# Side-chain choices in a minibinder for a DUF7878 protein

The target is a DUF7878 domain-containing protein from Actinomycetes, possibly just one domain of it. Its binding site combines a helical stretch, carrying both nonpolar and charged side chains, with loops rich in acidic residues.

Target sequence: MYFAFRSFGAPDLARRGLTPASAPPAVLLLDVEAELSIVDDGRPVWSEPAFPVAELARGLAFWLRLPEEERGDFAFDSVTYDVPGAVRIAATDGGWRVGSVFAPDAWSSPCAWPVLARALTAFTDAVRSRVIALGADPHLVPAVPGPTAANGAAR

Starting binder, 92 residues long: SLSDNEEFVIFMARDIMRREDNGDDEDGIDYNSDEGLEAYVREFLVGRRDFRSDDDRRRQEERYRQKESIVEELVELLREELAELRRRRDRQ

The two are predicted to dock like this:
């Protein structure tokens, strides 16, 4: 299971008279978009053009930083949707599953937490890199410490 | 969230005031009508996109319908903020 995106950009900023450096954070999170794909075992779980991938990456970064005992299910909460869960992540008896409220019958196969966390960290790191390359404030998408970096010993 | 809605509303209201002050009405939107404010808010949230297929268009139209309550909330807040900004302008 992995998250992929393409056609990353902020195409509406110029129309608003803004740049990535000048935009208010909420407006920039709205306008930074890409085609999002959630893929599991070579099959699409959910796909959406013009998705606010920076806002999603920010939400996932905060969720990944939560202590295990405080980490419930994830439901993407955005002003661009009336309901949370355009991307949703749930713990089940068999492991973690990723889906969308807009495709209620489509879920990823259950996976262990380390597998999920690696996939999400790869996504958030990729989005963060593209946000920085746009010229936006790096704090728009917080960094997520890697498992090896968090436990780094002298070697 | 409430803080994100406030930031959107402040930006949108100032953008509309700027357009009105400059006589910029290229979009043809009547910012004094409920229909005009709704059109502005919908375009602000979703943007303008060329669709790759009829399936993409249908999903986007479904997404627009699913944003109805958020659009209504933002329009109400925007109307209030515009009224306040216009009153401040008229006092000067």
């Amino acid at each position: 299971m992995y998250f992929a995106f393409r056609s990353f950009g902020a195409p509406d900023l110029a129309r608003r008279g803004l740049t990535p450096a000048s935009a208010p954070p909420a407006v920039l999170l709205l306008d930074v978009e890409a085609e999002l794909s959630i893929v599991d075992d070579g099959r699409p779980v959910w796909s959406e053009p013009a998705f606010p991938v920076a806002e999603l990456a920010r939400g996932l970064a905060f969720w990944l930083r939560l202590p295990e005992e405080e980490r419930g299910d994830f439901a993407f909460d955005s002003v661009t949707y009336d309901v949370p869960g355009a991307v949703r992540i749930a713990a089940t008896d068999g492991g973690w599953r990723v889906g969308s409220v807009f495709a209620p019958d489509a879920w990823s196969s259950p996976c262990a937490w380390p597998v999920l966390a690696r996939a999400l960290t790869a996504f958030t790191d990729a989005v963060r890199s593209r946000v920085i390359a746009l010229g936006a404030d790096p704090h728009l998408v917080p960094a997520v410490p890697g498992p090896t970096a968090a436990n780094g010993a002298a070697r | 969230s409430l803080s994100d809605n406030e930031e959107f509303v402040i930006f949108m209201a100032r953008d509309i005031m700027r357009r009105e002050d400059n006589g910029d009405d290229e979009d043809g939107i009547d910012y004094n009508s409920d229909e005009g404010l709704e059109a502005y808010v919908r375009e602000f949230l979703v943007g303008r996109r060329d669709f790759r297929s009829d399936d993409d268009r249908r999903r986007q139209e479904e997404r627009y319908r699913q944003k109805e309550s958020i659009v209504e909330e933002l329009v109400e807040l925007l109307r209030e903020e515009l009224a306040e900004l216009r009153r401040r302008r008229d006092r000067q």

All structures and effects on binding here come from computational prediction, not from experiments. Each step alters the binder and is compared with the parent sequence, the best design up to that point.

## 1. Histidine at position 44

Histidine in place of Phe44, in the binder's second helix, is predicted to be very harmful. The phenylalanine rests against target Arg16 and Leu30, and its backbone hydrogen-bonds to that arginine. The variant cannot be placed reliably on the target, perhaps because a smaller, more polar ring suits this patch poorly.

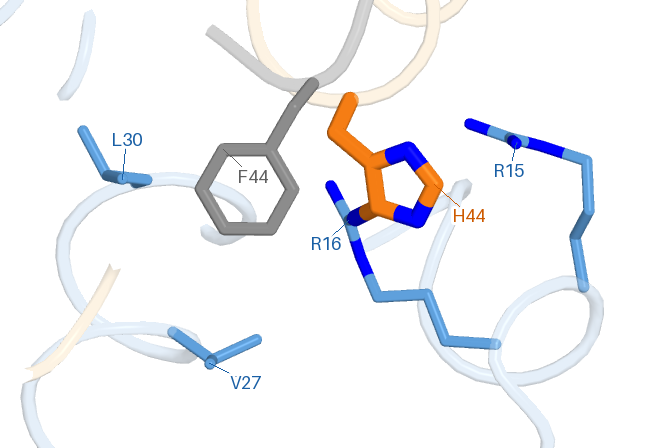
Histidine (orange) in place of Phe44 (gray), with target Arg15, Arg16, Val27 and Leu30 in blue. Only one of the repeated predictions is pictured each time, with dashes for its possible hydrogen bonds; the text counts only contacts that most of the models share.

## 2. Serine at position 44

Serine in place of Phe44 is expected to hurt, though less than histidine. Again, no dependable binding arrangement emerges. Serine is probably too small and polar to cover target Leu30, although size alone cannot explain why histidine fares worse.

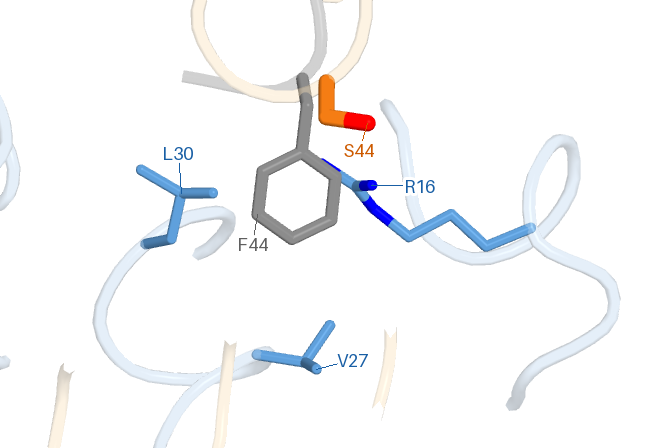
Serine in place of Phe44, with target Arg16, Val27 and Leu30.

## 3. Positions 49 and 63

Glycine in place of loop residue Arg49, with lysine in place of Arg63 in the third helix, is predicted to be harmless. Glycine gives up a salt bridge to target Glu33. The binder shifts, and Lys63 pairs with target Asp12 and Glu33, where the arginine had paired with Glu48. These changes may offset each other, and the parent sequence stays.

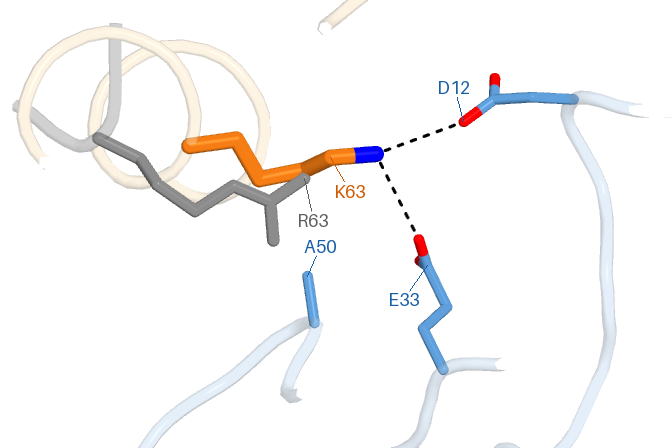
Lysine in place of Arg63, with target Asp12, Glu33 and Ala50 and the old binder overlaid on the new pose.

## 4. Positions 7 and 70

Aspartate in place of Glu7 (first helix) and arginine in place of Ile70 (fourth helix) are together expected to make little difference. The shorter aspartate only grazes target Ala26. Arg70 loses packing against target Tyr81 and Asp82 but hydrogen-bonds to the backbone of Val79 and Tyr81, plausibly an even trade. Neither substitution is kept.

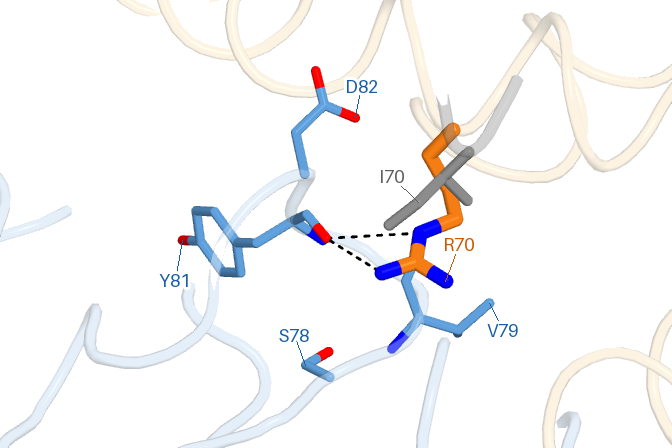
Arginine in place of Ile70, with target Ser78, Val79, Tyr81 and Asp82.

## 5. Tyrosine at position 63

With tyrosine in place of Arg63, the design is predicted to bind more weakly. The arginine forms a salt bridge with target Glu48, hydrogen-bonds to the backbone of Pro49 and leans on Tyr81. The variant's placement is uncertain. Since lysine is tolerated in step 3, positive charge may be what is missing.

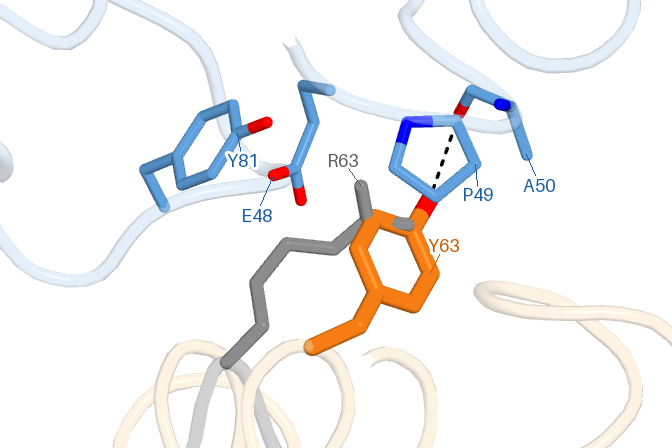
Tyrosine in place of Arg63, with target Glu48, Pro49, Ala50 and Tyr81.

## 6. Arginine at position 64

Arginine in place of Tyr64, in the loop after the third helix, is expected to help greatly. The tyrosine has no lasting contact with the target. Arginine forms a salt bridge with target Glu33, hydrogen-bonds to the backbone of Ala50 and lies against Thr80 and Tyr81. Its long stem and charged tip appear well matched to this acidic surface.

Nearby, binder Gln60 and Arg65 gain hydrogen bonds to the target's backbone. This variant becomes the parent sequence.

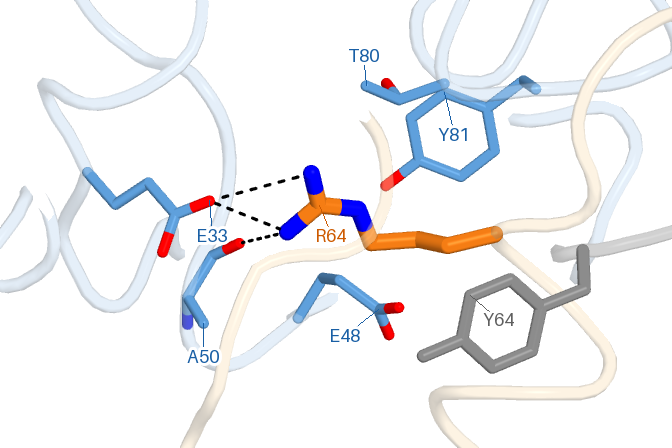
Arginine in place of Tyr64, with target Glu33, Glu48, Ala50, Thr80 and Tyr81 and the old binder overlaid on the new pose.

## 7. Positions 44 and 67

Valine in place of Phe44, combined with methionine in place of loop residue Lys67, is predicted to be very harmful. Valine lacks the ring that covers target Arg16, Val27 and Leu30, and methionine cannot reproduce lysine's salt bridge to target Asp77. No trustworthy complex emerges, and either loss could be responsible.

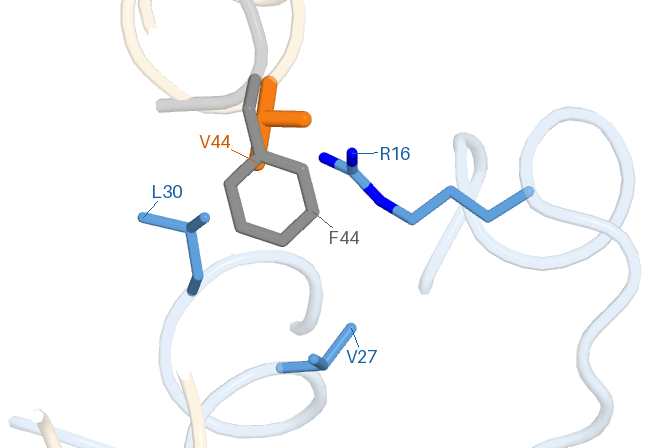
Valine in place of Phe44, with target Arg16, Val27 and Leu30.

## 8. Methionine at position 64

Weaker binding is predicted for methionine in place of Arg64. The salt bridge to target Glu33 and the hydrogen bond to Ala50 disappear, the binder shifts, and methionine finds no stable partner. A long, flexible side chain is apparently not enough without the charged tip.

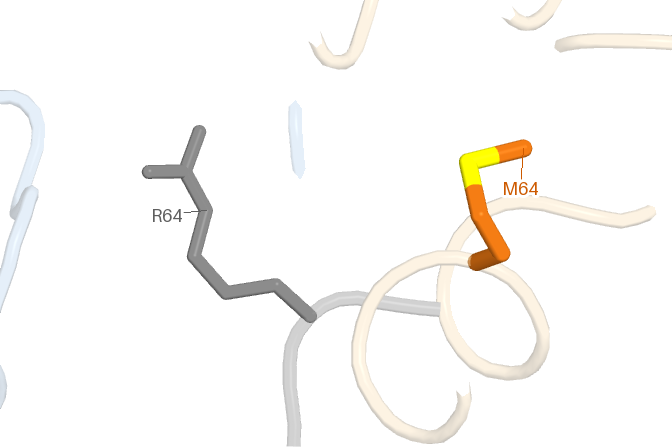
Methionine in place of Arg64, with the old binder overlaid on the new pose.

## 9. Methionine at position 48

Methionine in place of Arg48, in the loop after the second helix, is expected to hurt badly. The arginine lies against target Arg15 and hydrogen-bonds through its own backbone to Asp12 and Arg15. Methionine could in principle do the same, so these contacts do not explain why the variant has no reliable placement.

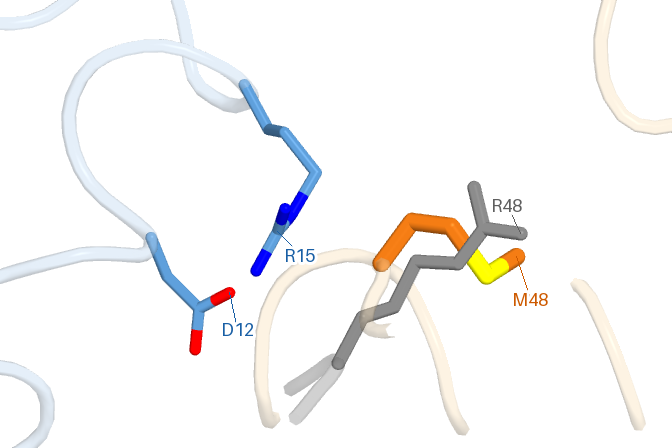
Methionine in place of Arg48, overlaid on the earlier pose, with target Asp12 and Arg15.

## 10. Arginine at position 45

Arginine in place of Leu45, in the second helix, is predicted to be harmful. Leucine only brushes target Leu30, Val79 and Thr80. Arginine makes no consistent contact, and the binder sits differently. A bulky, charged group may be hard to accommodate beside this largely nonpolar patch.

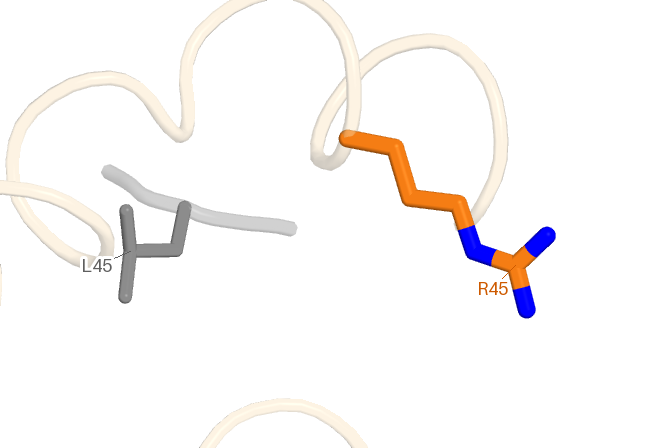
Arginine in place of Leu45, with the old binder overlaid on the new pose.

## 11. Asparagine at position 49

With asparagine in place of Arg49, the design is predicted to bind much more weakly. In the parent sequence, this arginine touches target Pro11 and forms salt bridges with Asp12 and Glu33. Short, neutral asparagine cannot supply those bridges, and the complex becomes uncertain. Glycine may be tolerated in step 3 because binder Lys63 takes over the same acidic partners there.

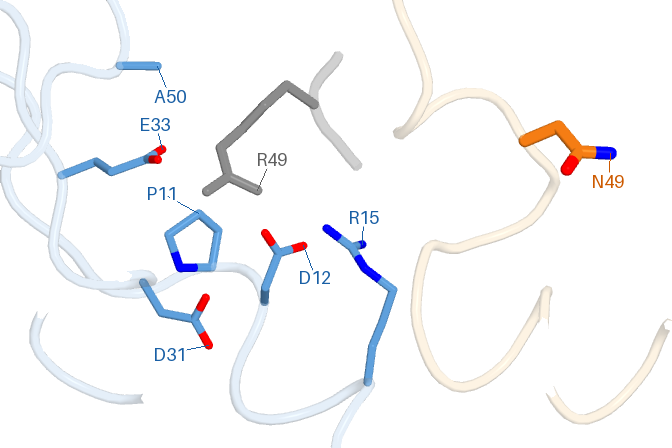
Asparagine in place of Arg49, overlaid on the earlier pose, with target residues including Pro11, Asp12 and Glu33.

## 12. Positions 7 and 11

Glutamine in place of Glu7 and valine in place of Phe11, both in the first helix, are together predicted to be helpful. Glutamine preserves the contacts with target Pro24 and Ala26 while removing a negative charge, which may suit an acidic target. Valine keeps target Leu18 and exchanges Arg16 for the nonpolar Pro24 and Val27. Binder Arg18 and Glu43 also gain contacts with target Arg15.

The credit cannot be divided between the substitutions, and both join the parent sequence.

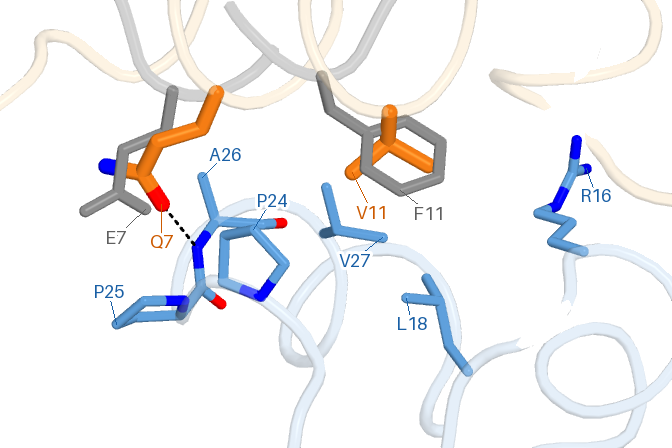
Glutamine in place of Glu7 and valine in place of Phe11, with target residues including Leu18, Pro24, Ala26 and Val27.

## 13. Positions 44 and 48

Tyrosine in place of Phe44, paired with glutamate in place of Arg48, is expected to hurt. Glu48 turns a like-charge encounter with target Arg15 into a salt bridge, which looks attractive, while Tyr44 loses contact with target Val27. The cost could come from a hydroxyl near a nonpolar patch or from losing the arginine. Either way, a new salt bridge does not guarantee a gain.

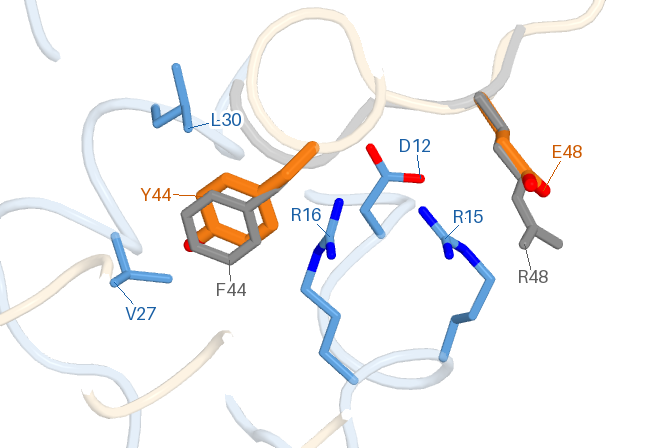
Tyrosine in place of Phe44 and glutamate in place of Arg48, with target Asp12, Arg15, Arg16, Val27 and Leu30.

## 14. Positions 19 and 44

Alanine in place of Arg19, in the first helix, plus tryptophan in place of Phe44 is predicted to be harmless. Tryptophan retains phenylalanine's contacts, consistent with a preference for a large hydrophobic ring. Alanine removes a positive charge near target Arg15, but binder Arg18 and Glu43 lose their bonds to that residue. With no net gain, the parent sequence is unchanged.

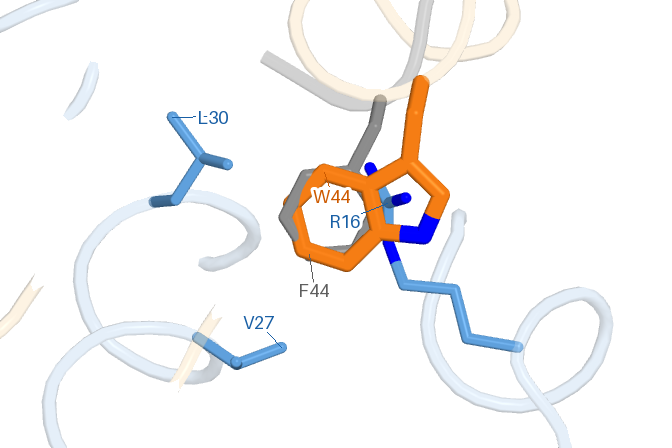
Tryptophan in place of Phe44, with target Arg16, Val27 and Leu30.

## 15. Proline at position 66

Proline in place of Gln66, in the loop before the fourth helix, is expected to help. Both residues merely skim target Val79, Thr80 and Asp82, but their neighbors change. Binder Arg65 and Lys67 gain backbone-to-backbone hydrogen bonds with target Thr80 and Val79, respectively, while losing packing against Asp82. Binder Arg64 also reaches target Pro52. Proline restricts backbone motion and may hold the loop in a shape suited to this pairing. The substitution is kept.

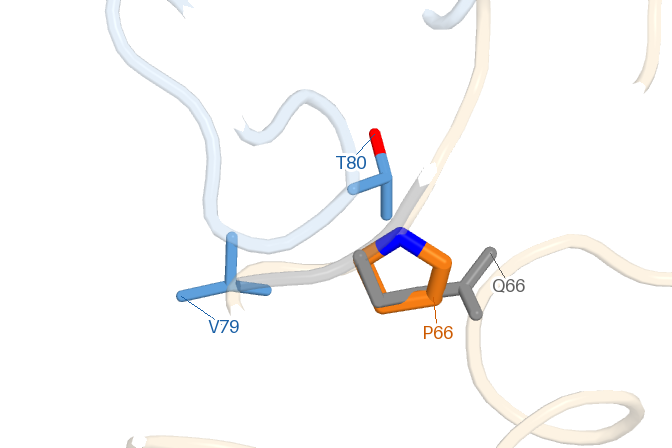
Proline in place of Gln66, with target Val79 and Thr80.

## What this target wants from a binder

The best design carries Gln7, Val11, Arg64 and Pro66, and is predicted to bind much more tightly than the starting binder.

Final sequence: SLSDNEQFVIVMARDIMRREDNGDDEDGIDYNSDEGLEAYVREFLVGRRDFRSDDDRRRQEERRRPKESIVEELVELLREELAELRRRRDRQ

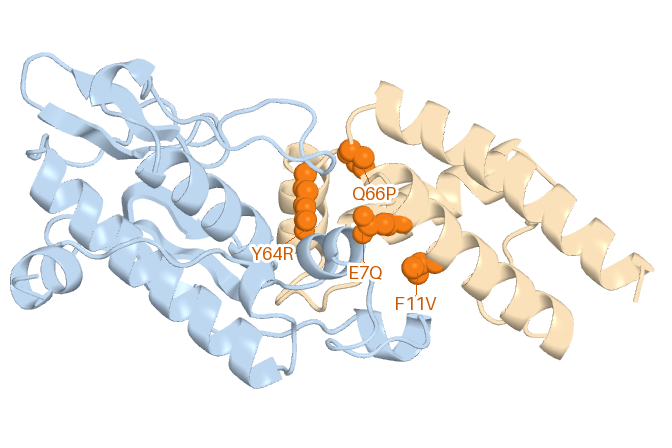
The final complex, with the target in pale blue, the binder in pale orange and side chains that differ from the start as orange spheres.

Against the target's helical patch around Val27 and Leu30, the predictions favor hydrophobic side chains. Binder position 44 does best with a large ring: phenylalanine, or possibly tryptophan. Binder Phe8 and Leu45 add packing, and Gln7 and Val11 are favored as a pair.

Facing target Asp12, Glu33 and Glu48, the predictions favor long, positively charged side chains at binder positions 49, 63 and 64, with Arg64 bringing the largest gain. They also favor Pro66 in the loop that pairs with the target's backbone, and Arg48, for reasons its contacts leave unclear.

The choices predicted to be harmful, and so best avoided, are small or polar residues at binder position 44, arginine at 45, and removing the positive charge at 48, 49, 63 or 64 with nothing to compensate.